# Side-chain replacements in a minibinder against a putative transmembrane anchor protein

The target was a putative transmembrane anchor protein from Hyphomicrobiales, possibly a single domain of it.

Target sequence: MQTTPQQGSSILDRIIREFGVSAAYAQDAMRTDEMSVTLQPGEATEIKLTMVKGAKATYVWTTVGGGVNYDMHADGNSGETTSYKKGRAEPTDSGEMEAAFDGKHGWFWRNRTGGAVTITLKTNGAYSDIKRVM

Starting binder sequence: DLRLVDVDVVYDPRRGVFYIYLIYVDRDGRRFIVFRFRFDGRRLRFLPDSALNRRLGRDPALLRRLRRLARRLAREAAERYENV

The two are predicted to dock like this:
Amino acid sequence: MQTTPQQGSSILDRIIREFGVSAAYAQDAMRTDEMSVTLQPGEATEIKLTMVKGAKATYVWTTVGGGVNYDMHADGNSGETTSYKKGRAEPTDSGEMEAAFDGKHGWFWRNRTGGAVTITLKTNGAYSDIKRVM
Amino acid sequence: DLRLVDVDVVYDPRRGVFYIYLIYVDRDGRRFIVFRFRFDGRRLRFLPDSALNRRLGRDPALLRRLRRLARRLAREAAERYENV
């Protein structure tokens, strides 16, 4: 089941302008999203958040069926790259990701077990989009 | 002058290749110009998709800079896919 990230619209922006108070909250708006992916043995997937430098997002991912290898990493709009955190055969990880540059920041997971593994990712923070990219 | 504003790296598991997109804007910020490459693990190949990017891709200095960036991104993606 695919989960679509919630975003504001031009109609919502006009409503916020009309009521003033909601415009103040929009300056600090946070998104919350949840996505699940099932990986067969040997498969990989990647989910990315679109973030500007200095933005923060908290996250937790968990698995059912086994542990996964992972690389929490980013690709910048100007060609920057970094790895924030890596792990092998882990059933979960959580923390706060602070964007080192404007770009796409997220997680690569690999299932190297012999059975199916389902990953559920929950995110909360300052990002404009969330997308599964493989 | 072209300004890089976005990068995408996409894997096609059926073909076993990566596509690298380098997204630029022109000086006025009004036109997006996309340079696309394919990486199969050994060779990086420029894939012109329009008359404009084919013409720009014939500038040796520009193409050299584009290829250098695309190759670095492709190598990192391929290494991640193989080793993680």
């Amino acid at each position: 089941m695919q989960t679509t990230p919630q975003q504001g619209s031009s109609i919502l922006d006009r409503i916020i302008r009309e009521f003033g108070v909601s415009a103040a909250y929009a300056q600090d708006a946070m998104r919350t999203d949840e996505m699940s992916v099932t990986l067969q043995p040997g498969e990989a997937t990647e989910i990315k958040l679109t973030m500007v430098k200095g933005a923060k997002a908290t996250y937790v991912w968990t698995t059912v069926g086994g542990g996964v290898n992972y690389d929490m990493h980013a690709d910048g709009n100007s060609g920057e790259t970094t790895s924030y955190k890596k792990g092998r055969a882990e059933p979960t990880d959580s923390g706060e990701m602070e964007a080192a540059f404007d770009g796409k920041h997220g997680w690569f997971w690999r299932n190297r077990t012999g059975g199916a593994v389902t990953i559920t990712l929950k995110t909360n923070g300052a990002y404009s989009d969330i997308k599964r990219v493989m | 002058d072209l300004r890089l504003v976005d990068v995408d790296v996409v894997y096609d598991p059926r073909r076993g290749v990566f596509y690298i997109y380098l997204i630029y804007v022109d000086r006025d910020g009004r036109r997006f110009i996309v340079f696309r490459f394919r990486f199969d693990g050994r060779r990086l190949r420029f894939l012109p998709d329009s008359a404009l990017n084919r013409r720009l891709g014939r500038d040796p200095a520009l193409l050299r800079r584009l290829r250098r960036l695309a190759r670095r991104l492709a190598r990192e993606a391929a290494e991640r896919y193989e080793n993680v």

Every structure and binding outcome described here was computed rather than measured.

1. The first candidate combined R72V and Y81F in the binder's second helix and gave a large predicted loss. Arg72 had hydrogen-bonded to the backbone of target Gly79, while Tyr81 had rested against target Phe108 and Met134 and made a backbone hydrogen bond to Arg110. The binder adopted a different pose, in which neither new residue held a lasting contact. Either replacement could have been responsible, and the starting sequence remained the working design.

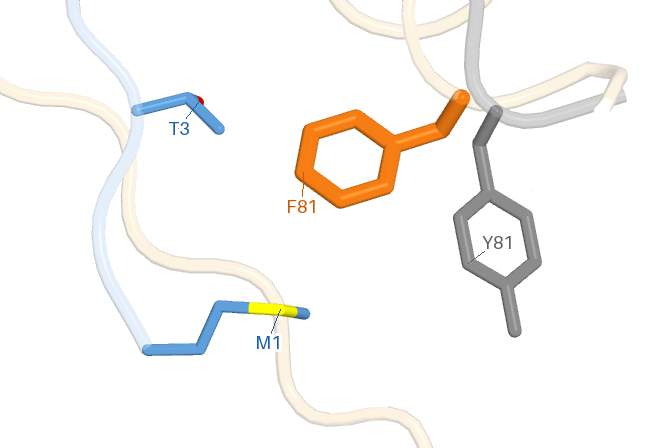
Y81F near target Met1 and Thr3, with the old binder laid onto the new pose; the old side chain is gray, the new one orange and target residues blue. Each close-up shows one of several predicted models, with close polar atoms joined by dashes; a bond that most other predictions lack is treated as absent in the text.

2. The loop replacements F32P and D49E produced a predicted gain. Neither position touched the target steadily before or after, so their contacts did not explain it. The pose shifted, perhaps because proline restricts the shape of its loop. This candidate became the working design.

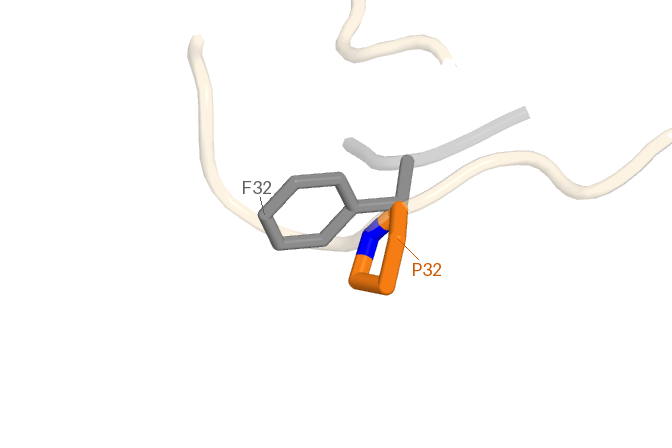
F32P, with no target residue close enough to draw.

3. R31Q left the prediction essentially unchanged. It removed a positive charge from a loop position where neither side chain engaged the target. The pose moved, and the replacement was not kept.

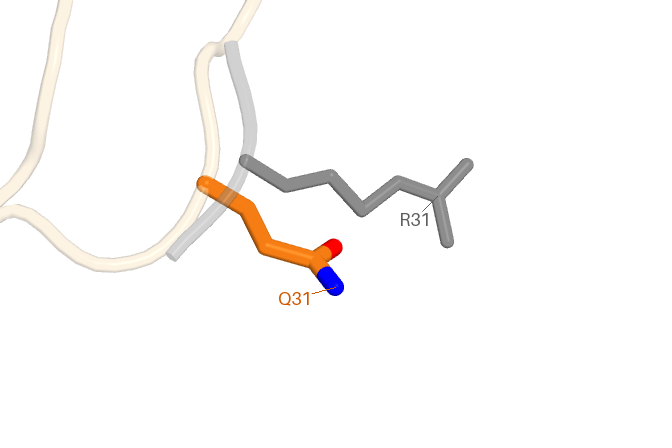
R31Q, with no target residue within drawing range.

4. For R54S, in the first helix, the predicted effect was neutral. Neither the long arginine nor the small serine had a stable partner on the target, and the working design kept Arg54.

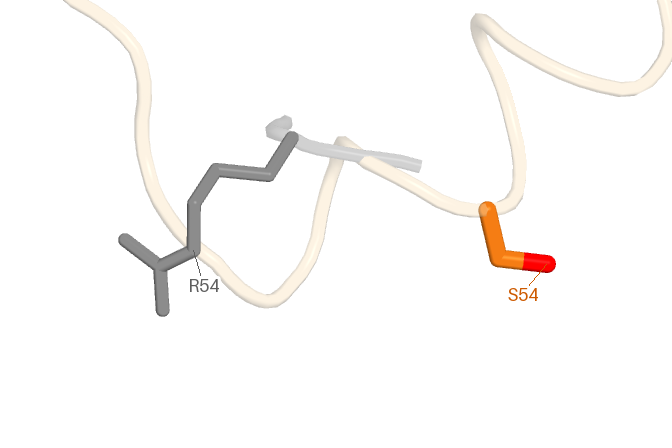
R54S, with the old binder laid onto the new pose and no target residue near enough to show.

5. Together, L4I, V10T, L69Y and R80G caused a large predicted loss and were discarded. No reliable bound arrangement emerged. Binder Arg80 had lain against target Asp71, His73 and Phe108, forming a salt bridge with the aspartate and a hydrogen bond with the histidine. Glycine offers none of this and tends to destabilize helices, making it a likely cause. However, Leu4 had also leaned on target Asn77 and Ser78, and Leu69 had grazed Gly79, although Val10 had no steady contact.

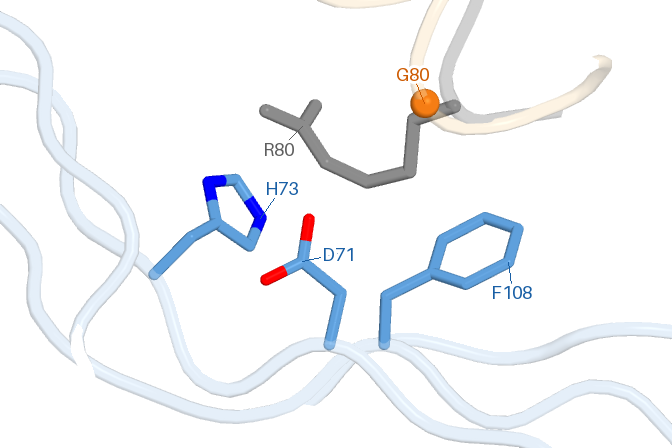
R80G beside target Asp71, His73 and Phe108, with the variant laid onto the earlier pose.

6. D8E, in the first strand, brought a predicted gain. Asp8 had no persistent contact in the working design, whereas Glu8 formed a salt bridge with target Lys131. The extra methylene probably let the same negative charge reach a partner. Glu8 was carried forward.

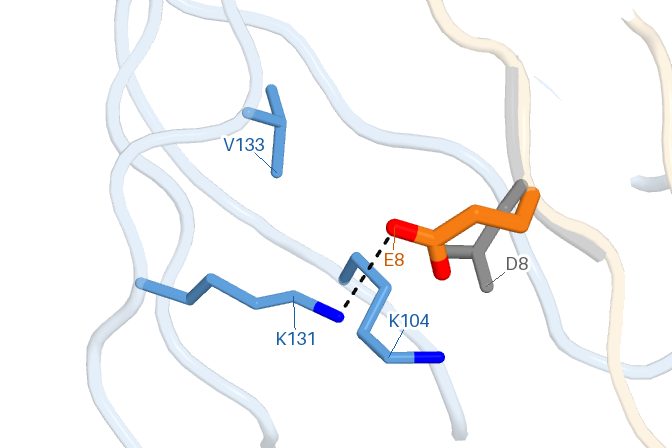
D8E with target Lys104, Lys131 and Val133.

7. The predicted effect of D6G, V34I, N53S and L62F was positive, and all four entered the working design. Gly6 gave up the aspartate's salt bridge to target Lys104 but kept the backbone hydrogen bond with Asn77. In the third strand, where Val34 had made no steady contact, the larger Ile34 settled against Leu12, Ile15 and Ile16 on a target helix. Binder Tyr21 also came to rest on Leu12, while positions 53 and 62 stayed out of the interface. Burial of this hydrophobic patch plausibly explained the gain, though no replacement was isolated.

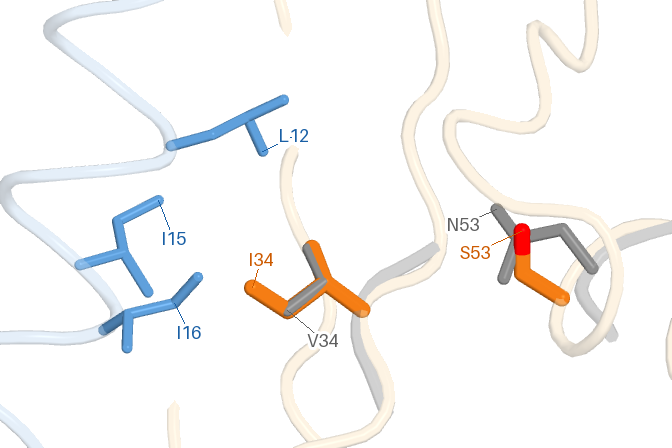
V34I and N53S with target Leu12, Ile15 and Ile16, the old binder laid onto the new pose.

8. A predicted loss followed G6D, E8D, Y21D and S53N, which were not retained. Asp6 regained the salt bridge to target Lys104, and position 53 still touched nothing. By now Glu8 paired with target Arg14 and Lys104 and lay against Ile15, but the shorter Asp8 kept only the lysine. In the second strand, Asp21 lost the tyrosine's contacts with target Ile11, Leu12 and Ile15, and binder Val5, Val10 and Ile23 also left the target helix. This broad retreat may have outweighed the recovered salt bridge.

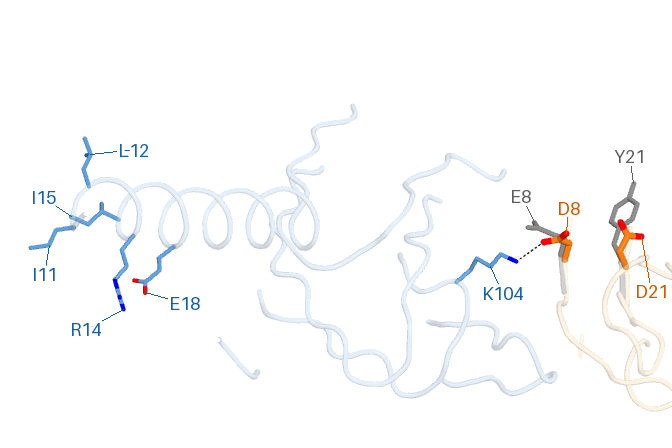
E8D and Y21D with target Ile11, Leu12, Arg14, Ile15, Glu18 and Lys104.

9. V5L with R80Q led to a large predicted loss and was dropped. Gln80 still hydrogen-bonded to target Asp71 and His73 and lay against Phe108, but a neutral amide cannot form a salt bridge. Leu5 only brushed target Phe19, on which Val5 had sat, and binder Val25 and Pro32 lost that ring too. The missing charge, the disturbed packing or both could have accounted for the result, despite a new backbone hydrogen bond from binder Val84 to target Asn69.

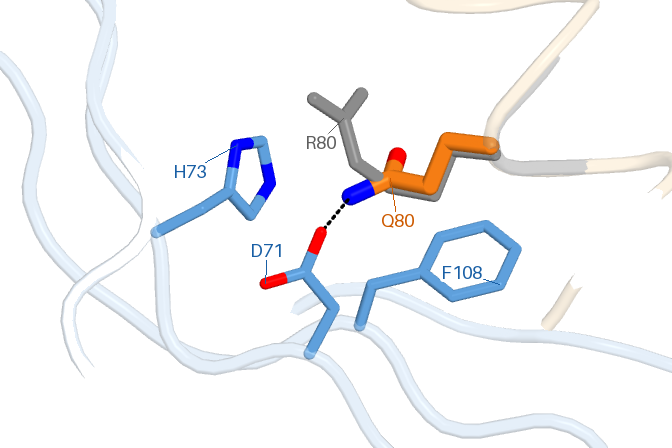
R80Q with target Asp71, His73 and Phe108.

10. The set E8N, V10A, R14F and R80K had a strongly negative predicted effect and was rejected. Binder Arg14 had merely skimmed target Gln7, but Val10 had covered Ile11, and Glu8 had supplied salt bridges that asparagine cannot make. Lys80 preserved the charge without arginine's flat, hydrogen-bonding guanidinium group. With no dependable pose, these possible costs could not be separated.

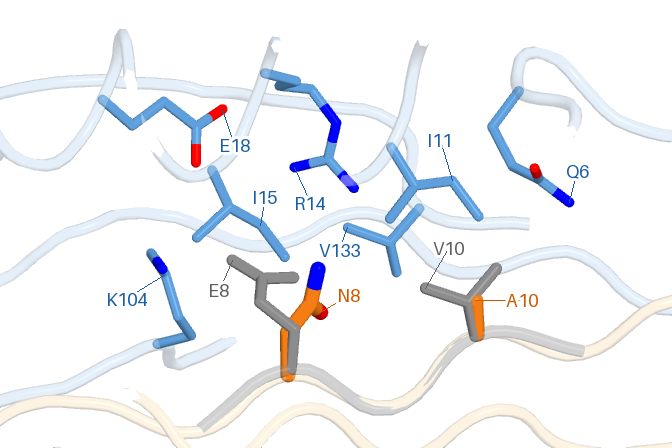
E8N and V10A near target Ile11, Arg14, Ile15, Glu18 and Lys104, with the variant laid onto the earlier pose.

11. R14Q made no appreciable predicted difference and was not adopted. The binder loop lost its glancing contact with target Gln7, and Val5 slipped off target Phe19. Neither contact appeared essential.

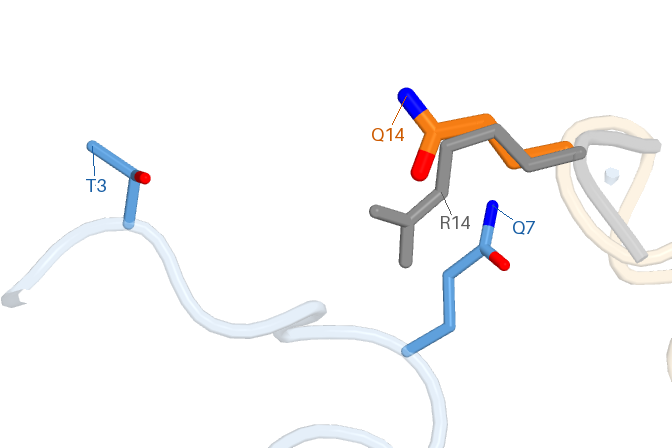
R14Q with target Thr3 and Gln7.

12. Pairing Y21D with R71Y was predicted to be neutral, and the working design stood. Asp21 again lost target Ile11, Leu12 and Ile15, while binder position 71 had no lasting contact as either residue. The pose shifted, taking Val10 off Ile11 and Glu8 away from both Ile15 and the like-charged Glu18. Relief of that repulsion may have offset the lost packing. In any case, Tyr21 was dispensable in this combination.

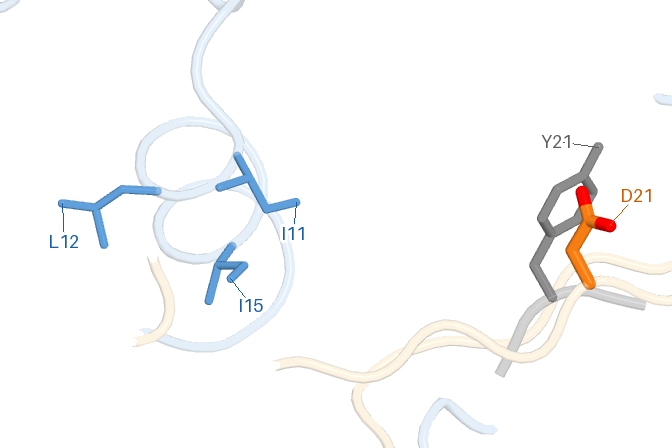
Y21D with target Ile11, Leu12 and Ile15.

13. P13L, R80A, E82D and N83D gave a large predicted loss and were set aside. No pose could be assigned with confidence. Pro13 had not engaged the target, and Glu82 and Asn83 had made backbone hydrogen bonds to target Arg112 and Arg88, which aspartates could in principle retain. Suspicion therefore fell mainly on Ala80, too short and nonpolar to reproduce the arginine's bonds to target Asp71 and His73.

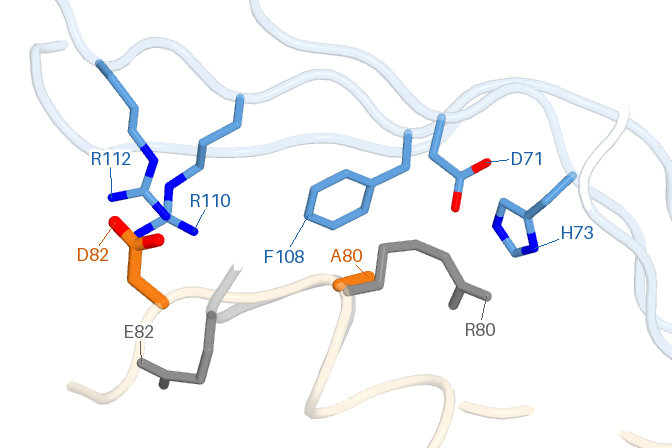
R80A and E82D with target Asp71, His73, Phe108, Arg110 and Arg112, the variant laid onto the earlier pose.

14. With D12I and R72Y, the predicted effect was strongly negative, so neither was kept. Position 12, in the first strand, traded a faint contact with target Gln7 for one with Ile11. Tyr72 lay against target Thr81 and hydrogen-bonded to it, but the arginine's bond to the Gly79 backbone was gone. As in candidate 1, this suggested a need for arginine's long, flexible hydrogen-bond donor, although a second replacement clouded the inference both times.

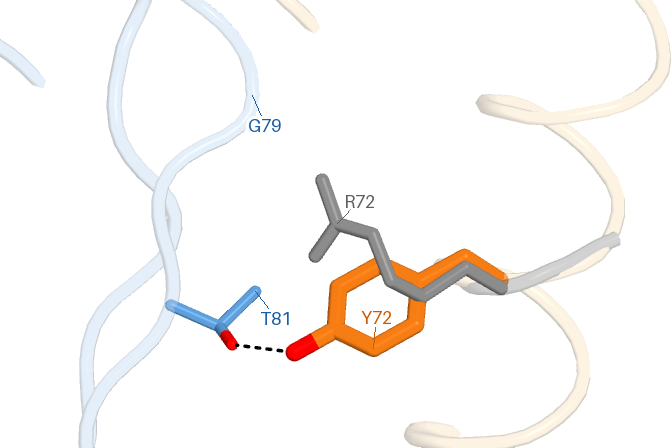
R72Y with target Gly79 and Thr81.

15. L4F, V10N, Y21Q and R30G resulted in a predicted loss, leaving the working design as it was. Phe4 sat on target Ser78 as leucine had, while Gly30 lost a marginal contact with Phe19. The polar Asn10 left target Ile11 and only grazed Val133, and Gln21 made none of the tyrosine's contacts. Binder Val5 and Glu8 lost packing as well, so the cost may have come from uncovering the target helix at several points.

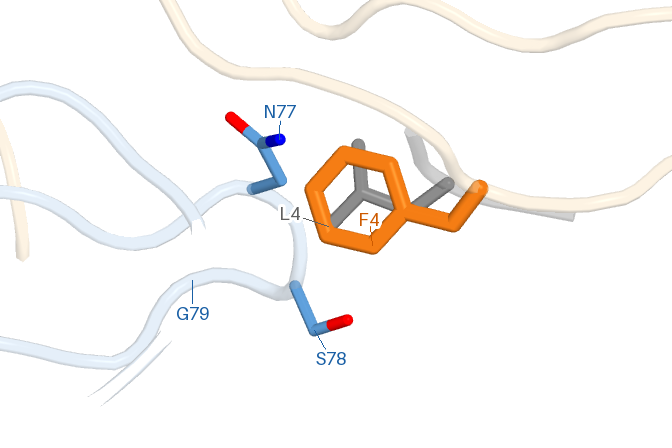
L4F with target Asn77, Ser78 and Gly79.

16. Combining G6D, E8D, Y21N and P32Y produced a large predicted loss, and the set was abandoned. No credible pose was found. The first two replacements had still allowed one in candidate 8, which pointed toward the other differences. Pro32 had rested on target Phe19, and a bulky tyrosine may have reshaped its loop, while Asn21 was poorly suited to the hydrophobic patch beneath Tyr21.

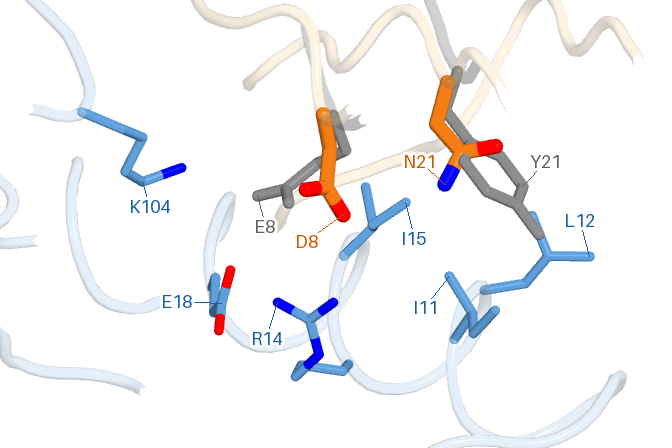
E8D and Y21N near target Ile11, Leu12, Arg14, Ile15, Glu18 and Lys104, with the variant laid onto the earlier pose.

17. Y21F yielded neither a predicted gain nor a loss and was not carried forward. Phenylalanine covered target Ile11, Leu12 and Ile15 just as tyrosine had, suggesting that the hydroxyl added little. Binder Val5 and Tyr81 lost contact with target Phe19 and Ala44, respectively, without evident cost.

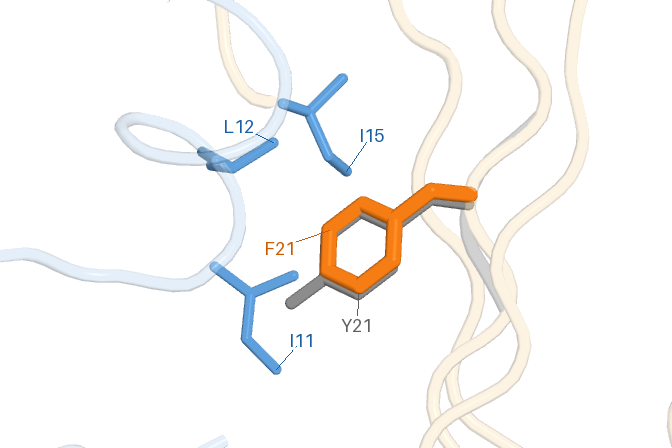
Y21F with target Ile11, Leu12 and Ile15.

The best design overall was candidate 7, carrying D6G, D8E, F32P, V34I, D49E, N53S and L62F. It showed a large predicted gain over the start, with a confidently modelled interface.

Final binder sequence: DLRLVGVEVVYDPRRGVFYIYLIYVDRDGRRPIIFRFRFDGRRLRFLPESALSRRLGRDPAFLRRLRRLARRLAREAAERYENV

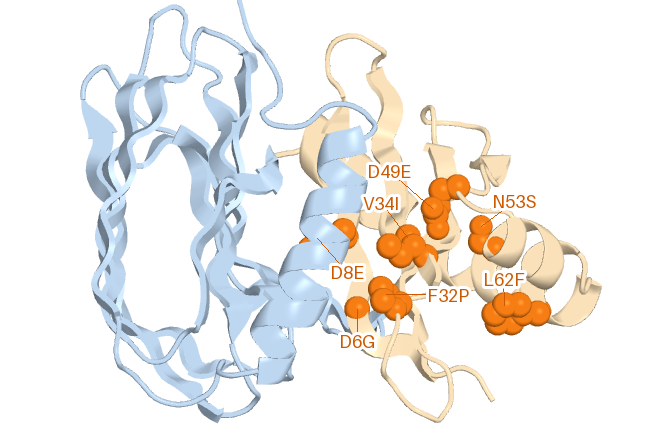
The whole final complex, with the target pale blue, the binder pale orange and side chains that differ from the start as orange spheres.

The predictions favored a binder that engaged two regions of the target. At the first, the binder's second helix and tail presented Arg80 to target Asp71, His73 and Phe108, Arg72 to the Gly79 backbone, and Glu76 to Thr81. The aromatic Tyr81 and aliphatic Val84 added packing around target Phe108, and binder residues 81 to 84 supplied backbone hydrogen bonds. Every candidate that replaced Arg72 or Arg80 suffered a large predicted loss, though always alongside other replacements, so the results argued for keeping both arginines.

At the second region, the helical patch of target Ile11, Leu12, Ile15, Ile16 and Phe19 suited nonpolar side chains, notably binder Ile34, Val10, Ile23, Val25 and Pro32. Either tyrosine or phenylalanine served at position 21. Nearby, the predictions favored the reach of glutamate over aspartate at position 8, facing target Arg14 and Lys104, while glycine at position 6 sufficed for the backbone bond to Asn77. They disfavored sets of short or polar replacements that stripped packing from the target helix, and showed nothing gained from those tried at binder positions 14, 31 and 54.